Scientist: How does a small helical protein cover a surface that mixes exposed aromatic and aliphatic side chains with lysines, keeping water off the oily parts without stranding the charges? That is the problem posed by this STAS/SEC14 domain-containing protein from a Candidatus Nealsonbacteria bacterium.

Target: MKSDEELKKAYRFYIGKDGIINLEFLVLLDDPKDRERIAELVDARGDAILAKDPGRQYNFLIDLSRIKKFKPMSPREQERYIKMIAKQQVNKIACIGLNPFYRTVAYLIVKLSGKLPRTGFFNSKKKAVVWLKEK

Starting binder, 71 residues: MAKLSEEEKEEILDIFDKGLDLIENPDASDEEIRDYLDELHAIFEDYDFDDEELEAELMDEISRRFEAAFQ

The two are predicted to dock like this:
């Protein structure tokens, strides 16, 4: 199992200057325990951001466009992302990526979270950002 | 792991087709969806899709199904 420092090289999680929270997956790690730990780290970082401004709603951009392989999520990984998306401060979600396997899974994760009406799926970051900025 | 047999390819397509059915079904329970995701995880735990031709074939078929479901 990789260290947290090594795991943080597999993704980027940040608030852009436009106020959109970005989660970019850079590489898909083979060990499911590493992927589960990434979900925990992302959740903790997200909680810290949300807690600093409890009245603020955030739009999210989830970027899978660099991931060319498919690895299914473990039950623990699934549950972590379901709970993150379900949080009241999560408003609109845009997902980008070319992998239809992940699109199917992402649809179901978002559906379980109760956020499907607030979610869009796009082939380009530009279209996703435009959509996130619409009222 | 070796390349997927034709039977394994059909099983993969059937599993993802089941996922599309769950997406389209407004009455699908959370439990049904979670059971599906667990089944998907168990089937694919050891698979390696580094074979780009195999992934492209599966991607094309799943995309057609997705498109048909959400026109």
């Amino acid at each position: 199992m990789k260290s947290d420092e090594e795991l943080k090289k597999a993704y980027r999680f940040y608030i852009g200057k436009d106020g959109i929270i970005n989660l970019e997956f850079l590489v898909l790690l083979d060990d499911p325990k590493d992927r589960e730990r990434i979900a925990e780290l992302v959740d903790a970082r997200g909680d810290a951001i949300l807690a600093k401004d409890p009245g603020r709603q955030y739009n999210f951009l989830i970027d899978l466009s660099r991931i060319k392989k498919f690895k299914p999520m473990s039950p623990r990984e699934q549950e972590r992302y379901i709970k993150m998306i379900a949080k009241q401060q999560v408003n609109k979600i845009a997902c980008i990526g070319l992998n239809p396997f992940y699109r199917t899974v992402a649809y179901l994760i978002v559906k379980l979270s109760g956020k499907l009406p607030r979610t869009g799926f796009f082939n380009s970051k530009k279209k996703a950002v435009v959509w996130l900025k619409e009222k | 792991m070796a390349k997927l047999s034709e039977e394994e390819k059909e099983e993969i397509l059937d599993i993802f087709d089941k996922g599309l059915d769950l997406i389209e079904n407004p009455d699908a329970s959370d439990e049904e969806i979670r059971d599906y995701l667990d089944e998907l995880h168990a089937i694919f735990e050891d698979y390696d899709f580094d074979d780009e031709e195999l992934e492209a074939e599966l991607m094309d078929e799943i995309s057609r199904r997705f498109e048909a479901a959400f026109q």

Colleague: All structures and binding effects here are computed predictions, not experimental findings. Binder helices 1 and 3 lie against the target's helical stretch from P100 to Y107. Helix 2 runs from target L112 to the loop around target F70 and P72. Each variant is compared with the parent, the best design so far.

Scientist: I'm thinking about I12->V + F70->S for the binder. I12 in helix 1 grazes target F101, and the binder's F70 in helix 3 rests on target Y107. Worth it?

Colleague: Not for binding; no change is expected. Neither smaller residue keeps a steady contact, which suggests both positions are peripheral. The parent stays.

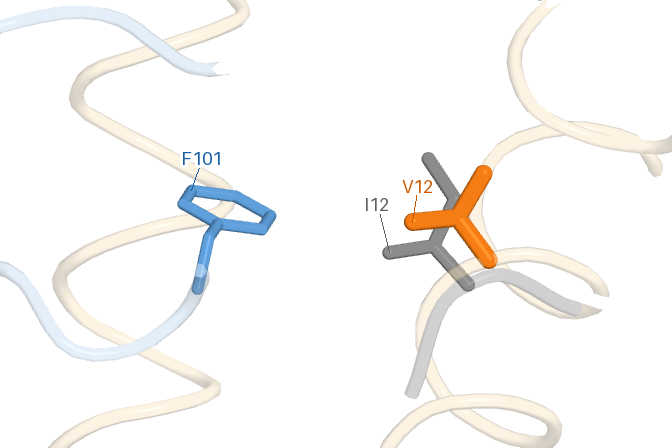
I12->V near target F101, with the old side chain gray, the new one orange and target residues blue. Dashes in these pictures mark polar contacts in a single prediction; only those that persist from model to model count as bonds in the text.

Scientist: Consider D48->Y, at a loop position with no lasting target contact. Does it raise, lower or preserve binding?

Colleague: Preserves it, in the prediction. The tyrosine hydrogen-bonds to target D30 and lies against K69 and K71, but such exposed contacts may barely repay the water they displace. It isn't kept.

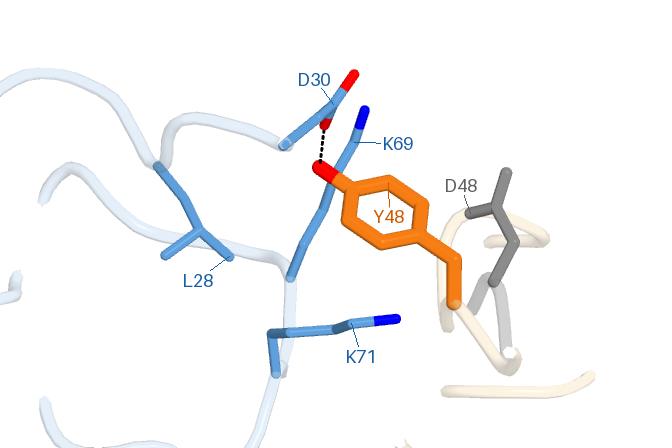
D48->Y with target L28, D30, K69 and K71.

Scientist: How does L40->N affect recognition? This helix 2 leucine only brushes target F70, P72 and V105.

Colleague: Predicted recognition looks essentially the same, so the parent stands. Asparagine just grazes V105. The leucine was probably contributing little.

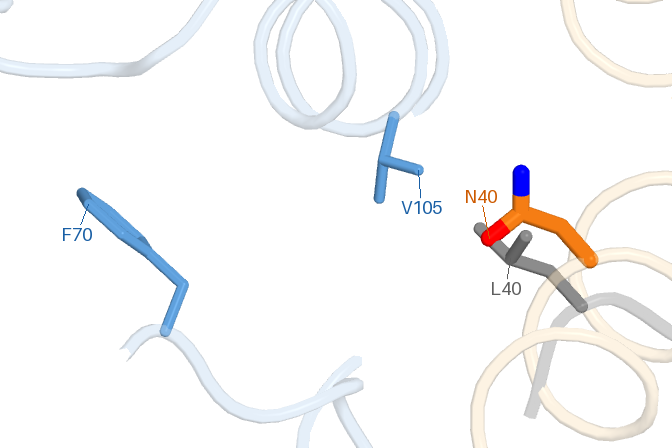
L40->N with target F70 and V105.

Scientist: What about L40->Y, replacing that same loosely fitting leucine? Worth it?

Colleague: Probably, yes. A gain in binding is predicted, and this becomes the parent. Tyrosine packs against target F70 and V105 and hydrogen-bonds to the backbone of F101. Binder F49 and E55 also gain contact with F101. The ring plausibly fills space that leucine and asparagine leave open.

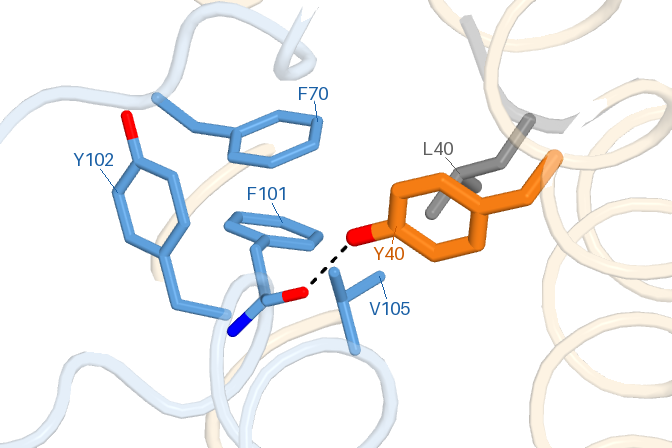
L40->Y with target F70, F101, Y102 and V105.

Scientist: Consider D30->W + Y36->L in helix 2. Binder D30 touches target L112, and Y36 covers target T104 and L108. Does binding rise, fall or hold?

Colleague: It falls in the model, so both are dropped. Tryptophan still touches L112, but leucine hardly reaches L108, and binder Y40 loses its hydrogen bond and its contact with target F70. Thinner packing may be responsible, though neither mutation can be blamed alone.

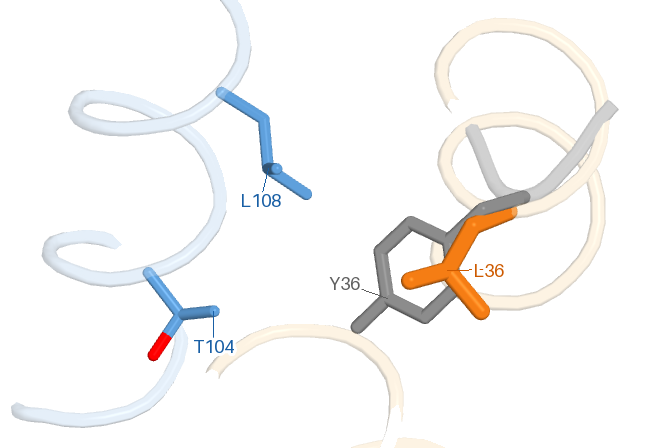
Y36->L with target T104 and L108.

Scientist: Help me understand F44->M. This helix 2 ring sits against target F70 and P72.

Colleague: Recognition is predicted to stay about level. Methionine reaches both residues, so a flexible nonpolar chain seems to serve as well as a ring. The parent keeps phenylalanine.

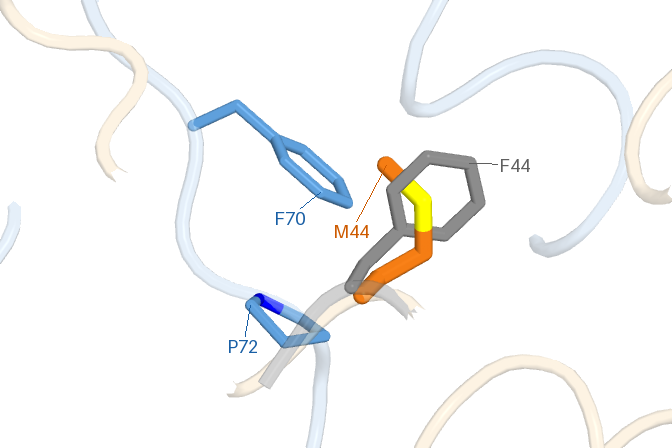
F44->M with target F70 and P72.

Scientist: Is D50->L worth it? The loop aspartate makes only glancing contact with target K69.

Colleague: Not for binding; no change is expected, and it isn't adopted. Leucine finds no steady partner, and the aspartate apparently offered little.

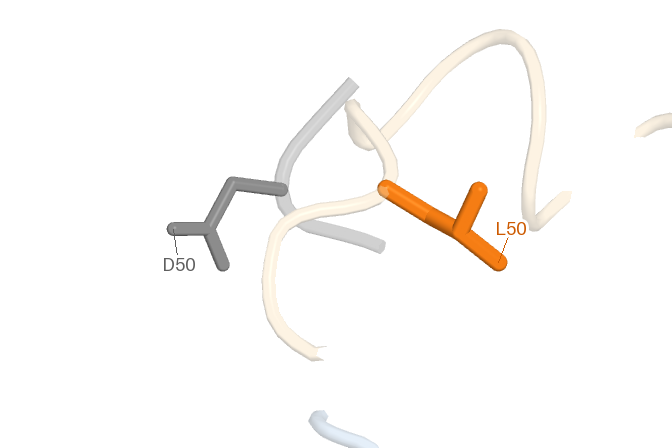
D50->L, with the old binder laid onto the new pose and no target residue close enough to draw.

Scientist: Consider I33->L in helix 2, where isoleucine nestles against target L108, K111 and L112. What happens to binding?

Colleague: The prediction has it preserved. Leucine holds K111 and L112 while losing L108, so a side chain of equal size seems acceptable. Isoleucine stays.

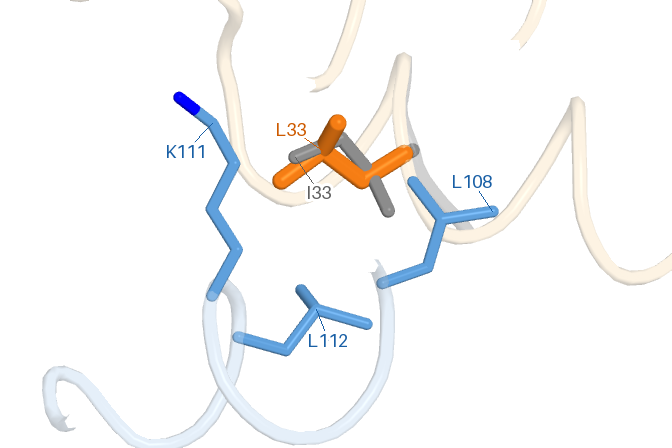
I33->L with target L108, K111 and L112.

Scientist: I wonder about I15->L + Y40->L + M59->L + I62->L. I15 in helix 1 has no stable target contact. Y40 meets target F70, V105 and the F101 backbone, while M59 and I62 in helix 3 cover target P100 and F101.

Colleague: Modelled recognition looks much the same, and the parent stands. L15 stays clear, L40 keeps only target F70, L59 keeps P100, and L62 keeps both partners. Given the tyrosine's earlier gain, the contacts don't explain why removing it costs nothing apparent. The other mutations may compensate.

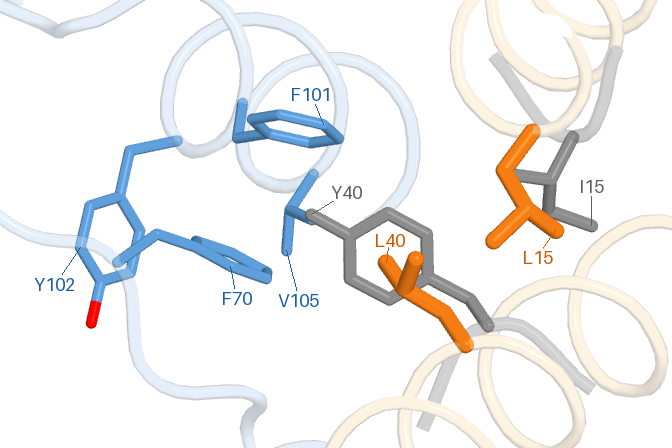
Y40->L and I15->L with target F70, F101, Y102 and V105.

Scientist: I'm thinking about I33->F, again at the isoleucine touching target L108, K111 and L112. Worth it?

Colleague: Probably not; binding is predicted to fall sharply, so it is discarded. The ring touches all three residues, but the backbones of binder L22, I23 and N25 lose their hydrogen bonds to target K111. Since leucine is tolerated, bulk is the likely problem: the ring may displace the lysine from its backbone partners.

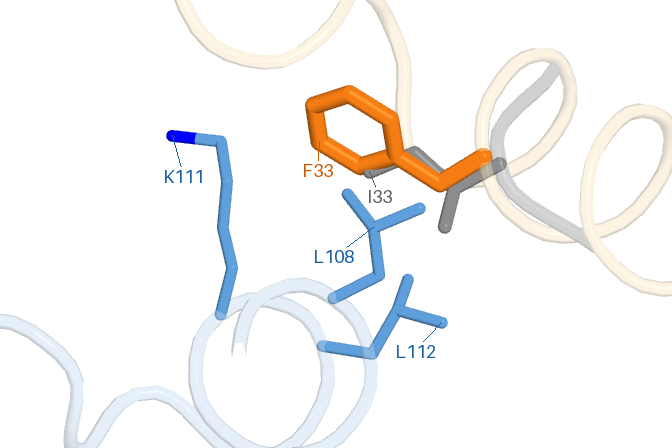
I33->F with target L108, K111 and L112.

Scientist: Consider P26->E, at a loop proline that skims target K111. Does it raise, lower or preserve binding?

Colleague: Preserves it, as computed, and the proline stays. Glutamate also only skims K111 and forms no salt bridge. A nearby opposite charge seems insufficient without suitable geometry.

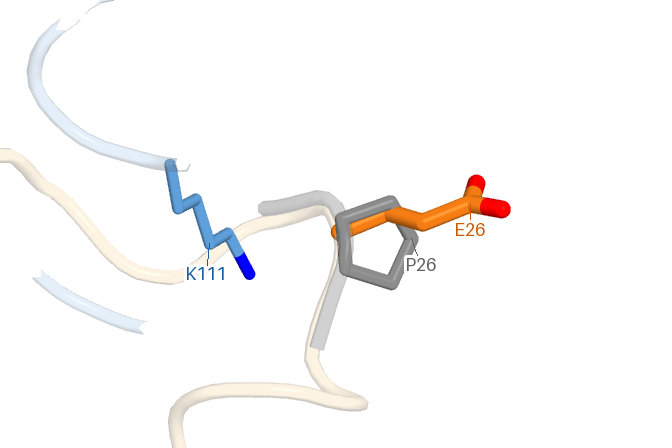
P26->E with target K111.

Scientist: How would F49->L affect recognition? This loop residue leans on target F70 and F101.

Colleague: Predicted recognition is essentially unchanged, so it isn't carried forward. Leucine retains only F101, while binder F44 gains contact with that ring, perhaps offsetting the loss.

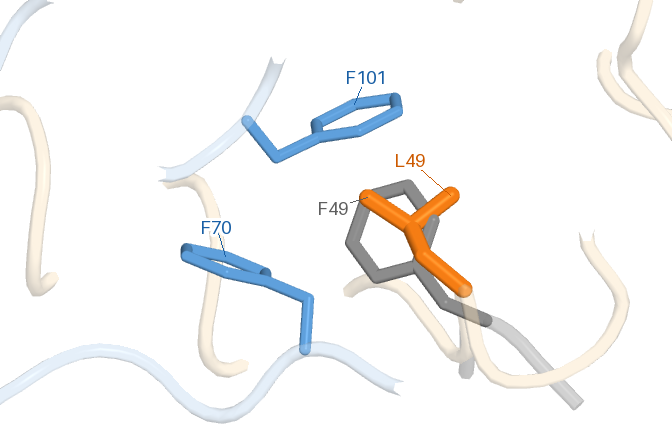
F49->L with target F70 and F101.

Scientist: Is H41->Y + D50->E worth it? H41 in helix 2 lies along target P72, S74 and P75, and D50 grazes target K69.

Colleague: Probably, yes. Stronger binding is predicted, and both enter the parent. Tyrosine keeps those contacts and adds M73, binder Y40 now reaches target P72, and E50 has no steady partner. Aromatic rings pack well on prolines, making Y41 the likelier contributor, though no variant isolates it.

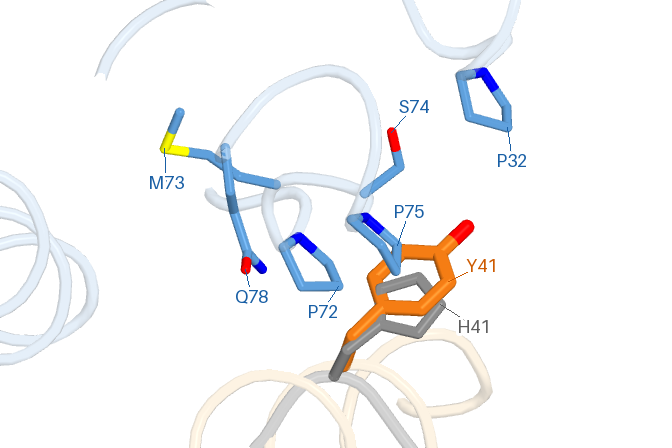
H41->Y with target P32, P72, M73, S74, P75 and Q78.

Scientist: Consider F44->M + E45->K + E55->R + A68->E. In helix 2, F44 contacts target F70 and P72, and E45 brushes P72. In helix 3, E55 touches target F101, and A68 has no steady partner. Which way does binding go?

Colleague: Up, in the prediction, and all four are kept. M44 and K45 match their predecessors' contacts, and E68 stays clear. R55 lies against target K69 as well as F101, and binder E50 forms a salt bridge with target K71, although Y40 loses its hydrogen bond. Arginine's reach and the new charge pair may help. F44->M alone was neutral earlier, but the credit can't be divided.

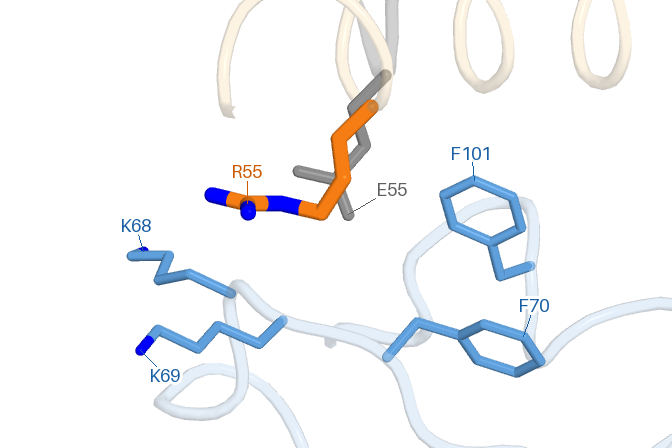
E55->R with target K68, K69, F70 and F101.

Scientist: I wonder how I62->T affects recognition. That helix 3 isoleucine sits on target P100 and F101.

Colleague: Recognition is predicted to suffer, so isoleucine remains. Threonine loses both contacts and merely grazes target R103. Binder L22 and I23 lose their hydrogen bonds to target K111, and the E50 salt bridge goes too. A small polar residue probably leaves this patch poorly covered, loosening the wider fit.

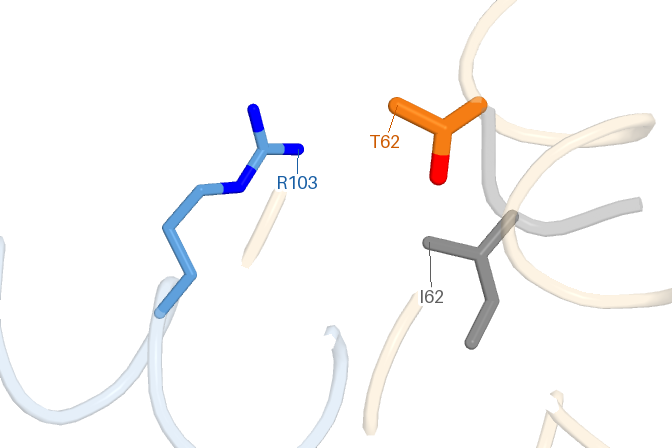
I62->T near target R103, with the old binder laid onto the new pose.

Scientist: And L20->F, where the helix 1 leucine scarcely reaches target T104? Worth it?

Colleague: Probably, yes. A gain is predicted, and it is kept. Phenylalanine settles against T104, and binder M44 gains target F101, though Y40 loses target F70. The larger side chain likely closes a gap.

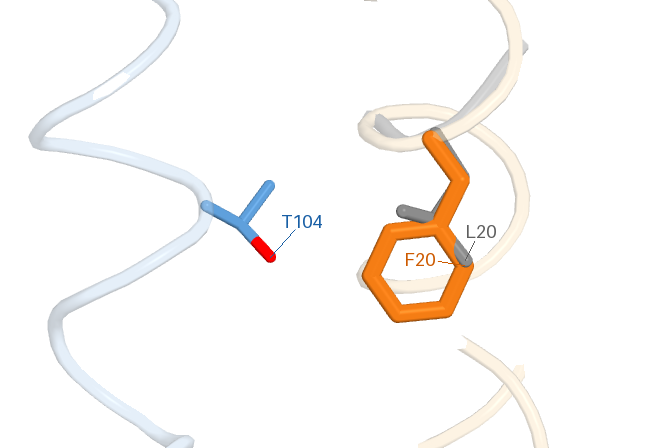
L20->F with target T104.

Scientist: Which design comes out best overall?

Colleague: That one, carrying L20->F + L40->Y + H41->Y + F44->M + E45->K + D50->E + E55->R + A68->E. It is predicted to bind far better than the starting design, with a confidently modelled interface.

Final binder: MAKLSEEEKEEILDIFDKGFDLIENPDASDEEIRDYLDEYYAIMKDYDFEDEELRAELMDEISRRFEEAFQ

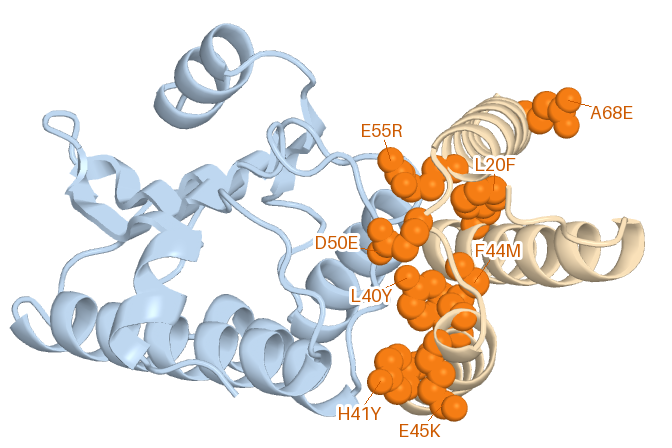
The final complex, with the target pale blue, the binder pale orange and side chains that differ from the start as orange spheres.

Scientist: So what does this target want from a binder?

Colleague: The predictions favor broad nonpolar cover over target F70, P100, F101, T104, V105 and L108. Binder F16, I23, L37, F49, L58 and M59 supply much of it, with phenylalanine or methionine at 44 and isoleucine or leucine at 62. Aromatic rings are favored where leucine falls short, at 20 and 40, and probably at 41 along the target's proline-containing stretch.

They also favor keeping target K111 hydrogen-bonded to the binder backbone at 22, 23 and 25, with a medium aliphatic residue beside it at 33. At the rim, binder R34 pairs with target E79 and binder E50 with target K69 and K71, though E50 also sits near the like-charged target D30.

They argue against a bulky ring at 33, a small polar residue at 62, and combining tryptophan at 30 with leucine at 36. Extra contacts at the exposed edge, as at 48, bring no predicted gain by themselves.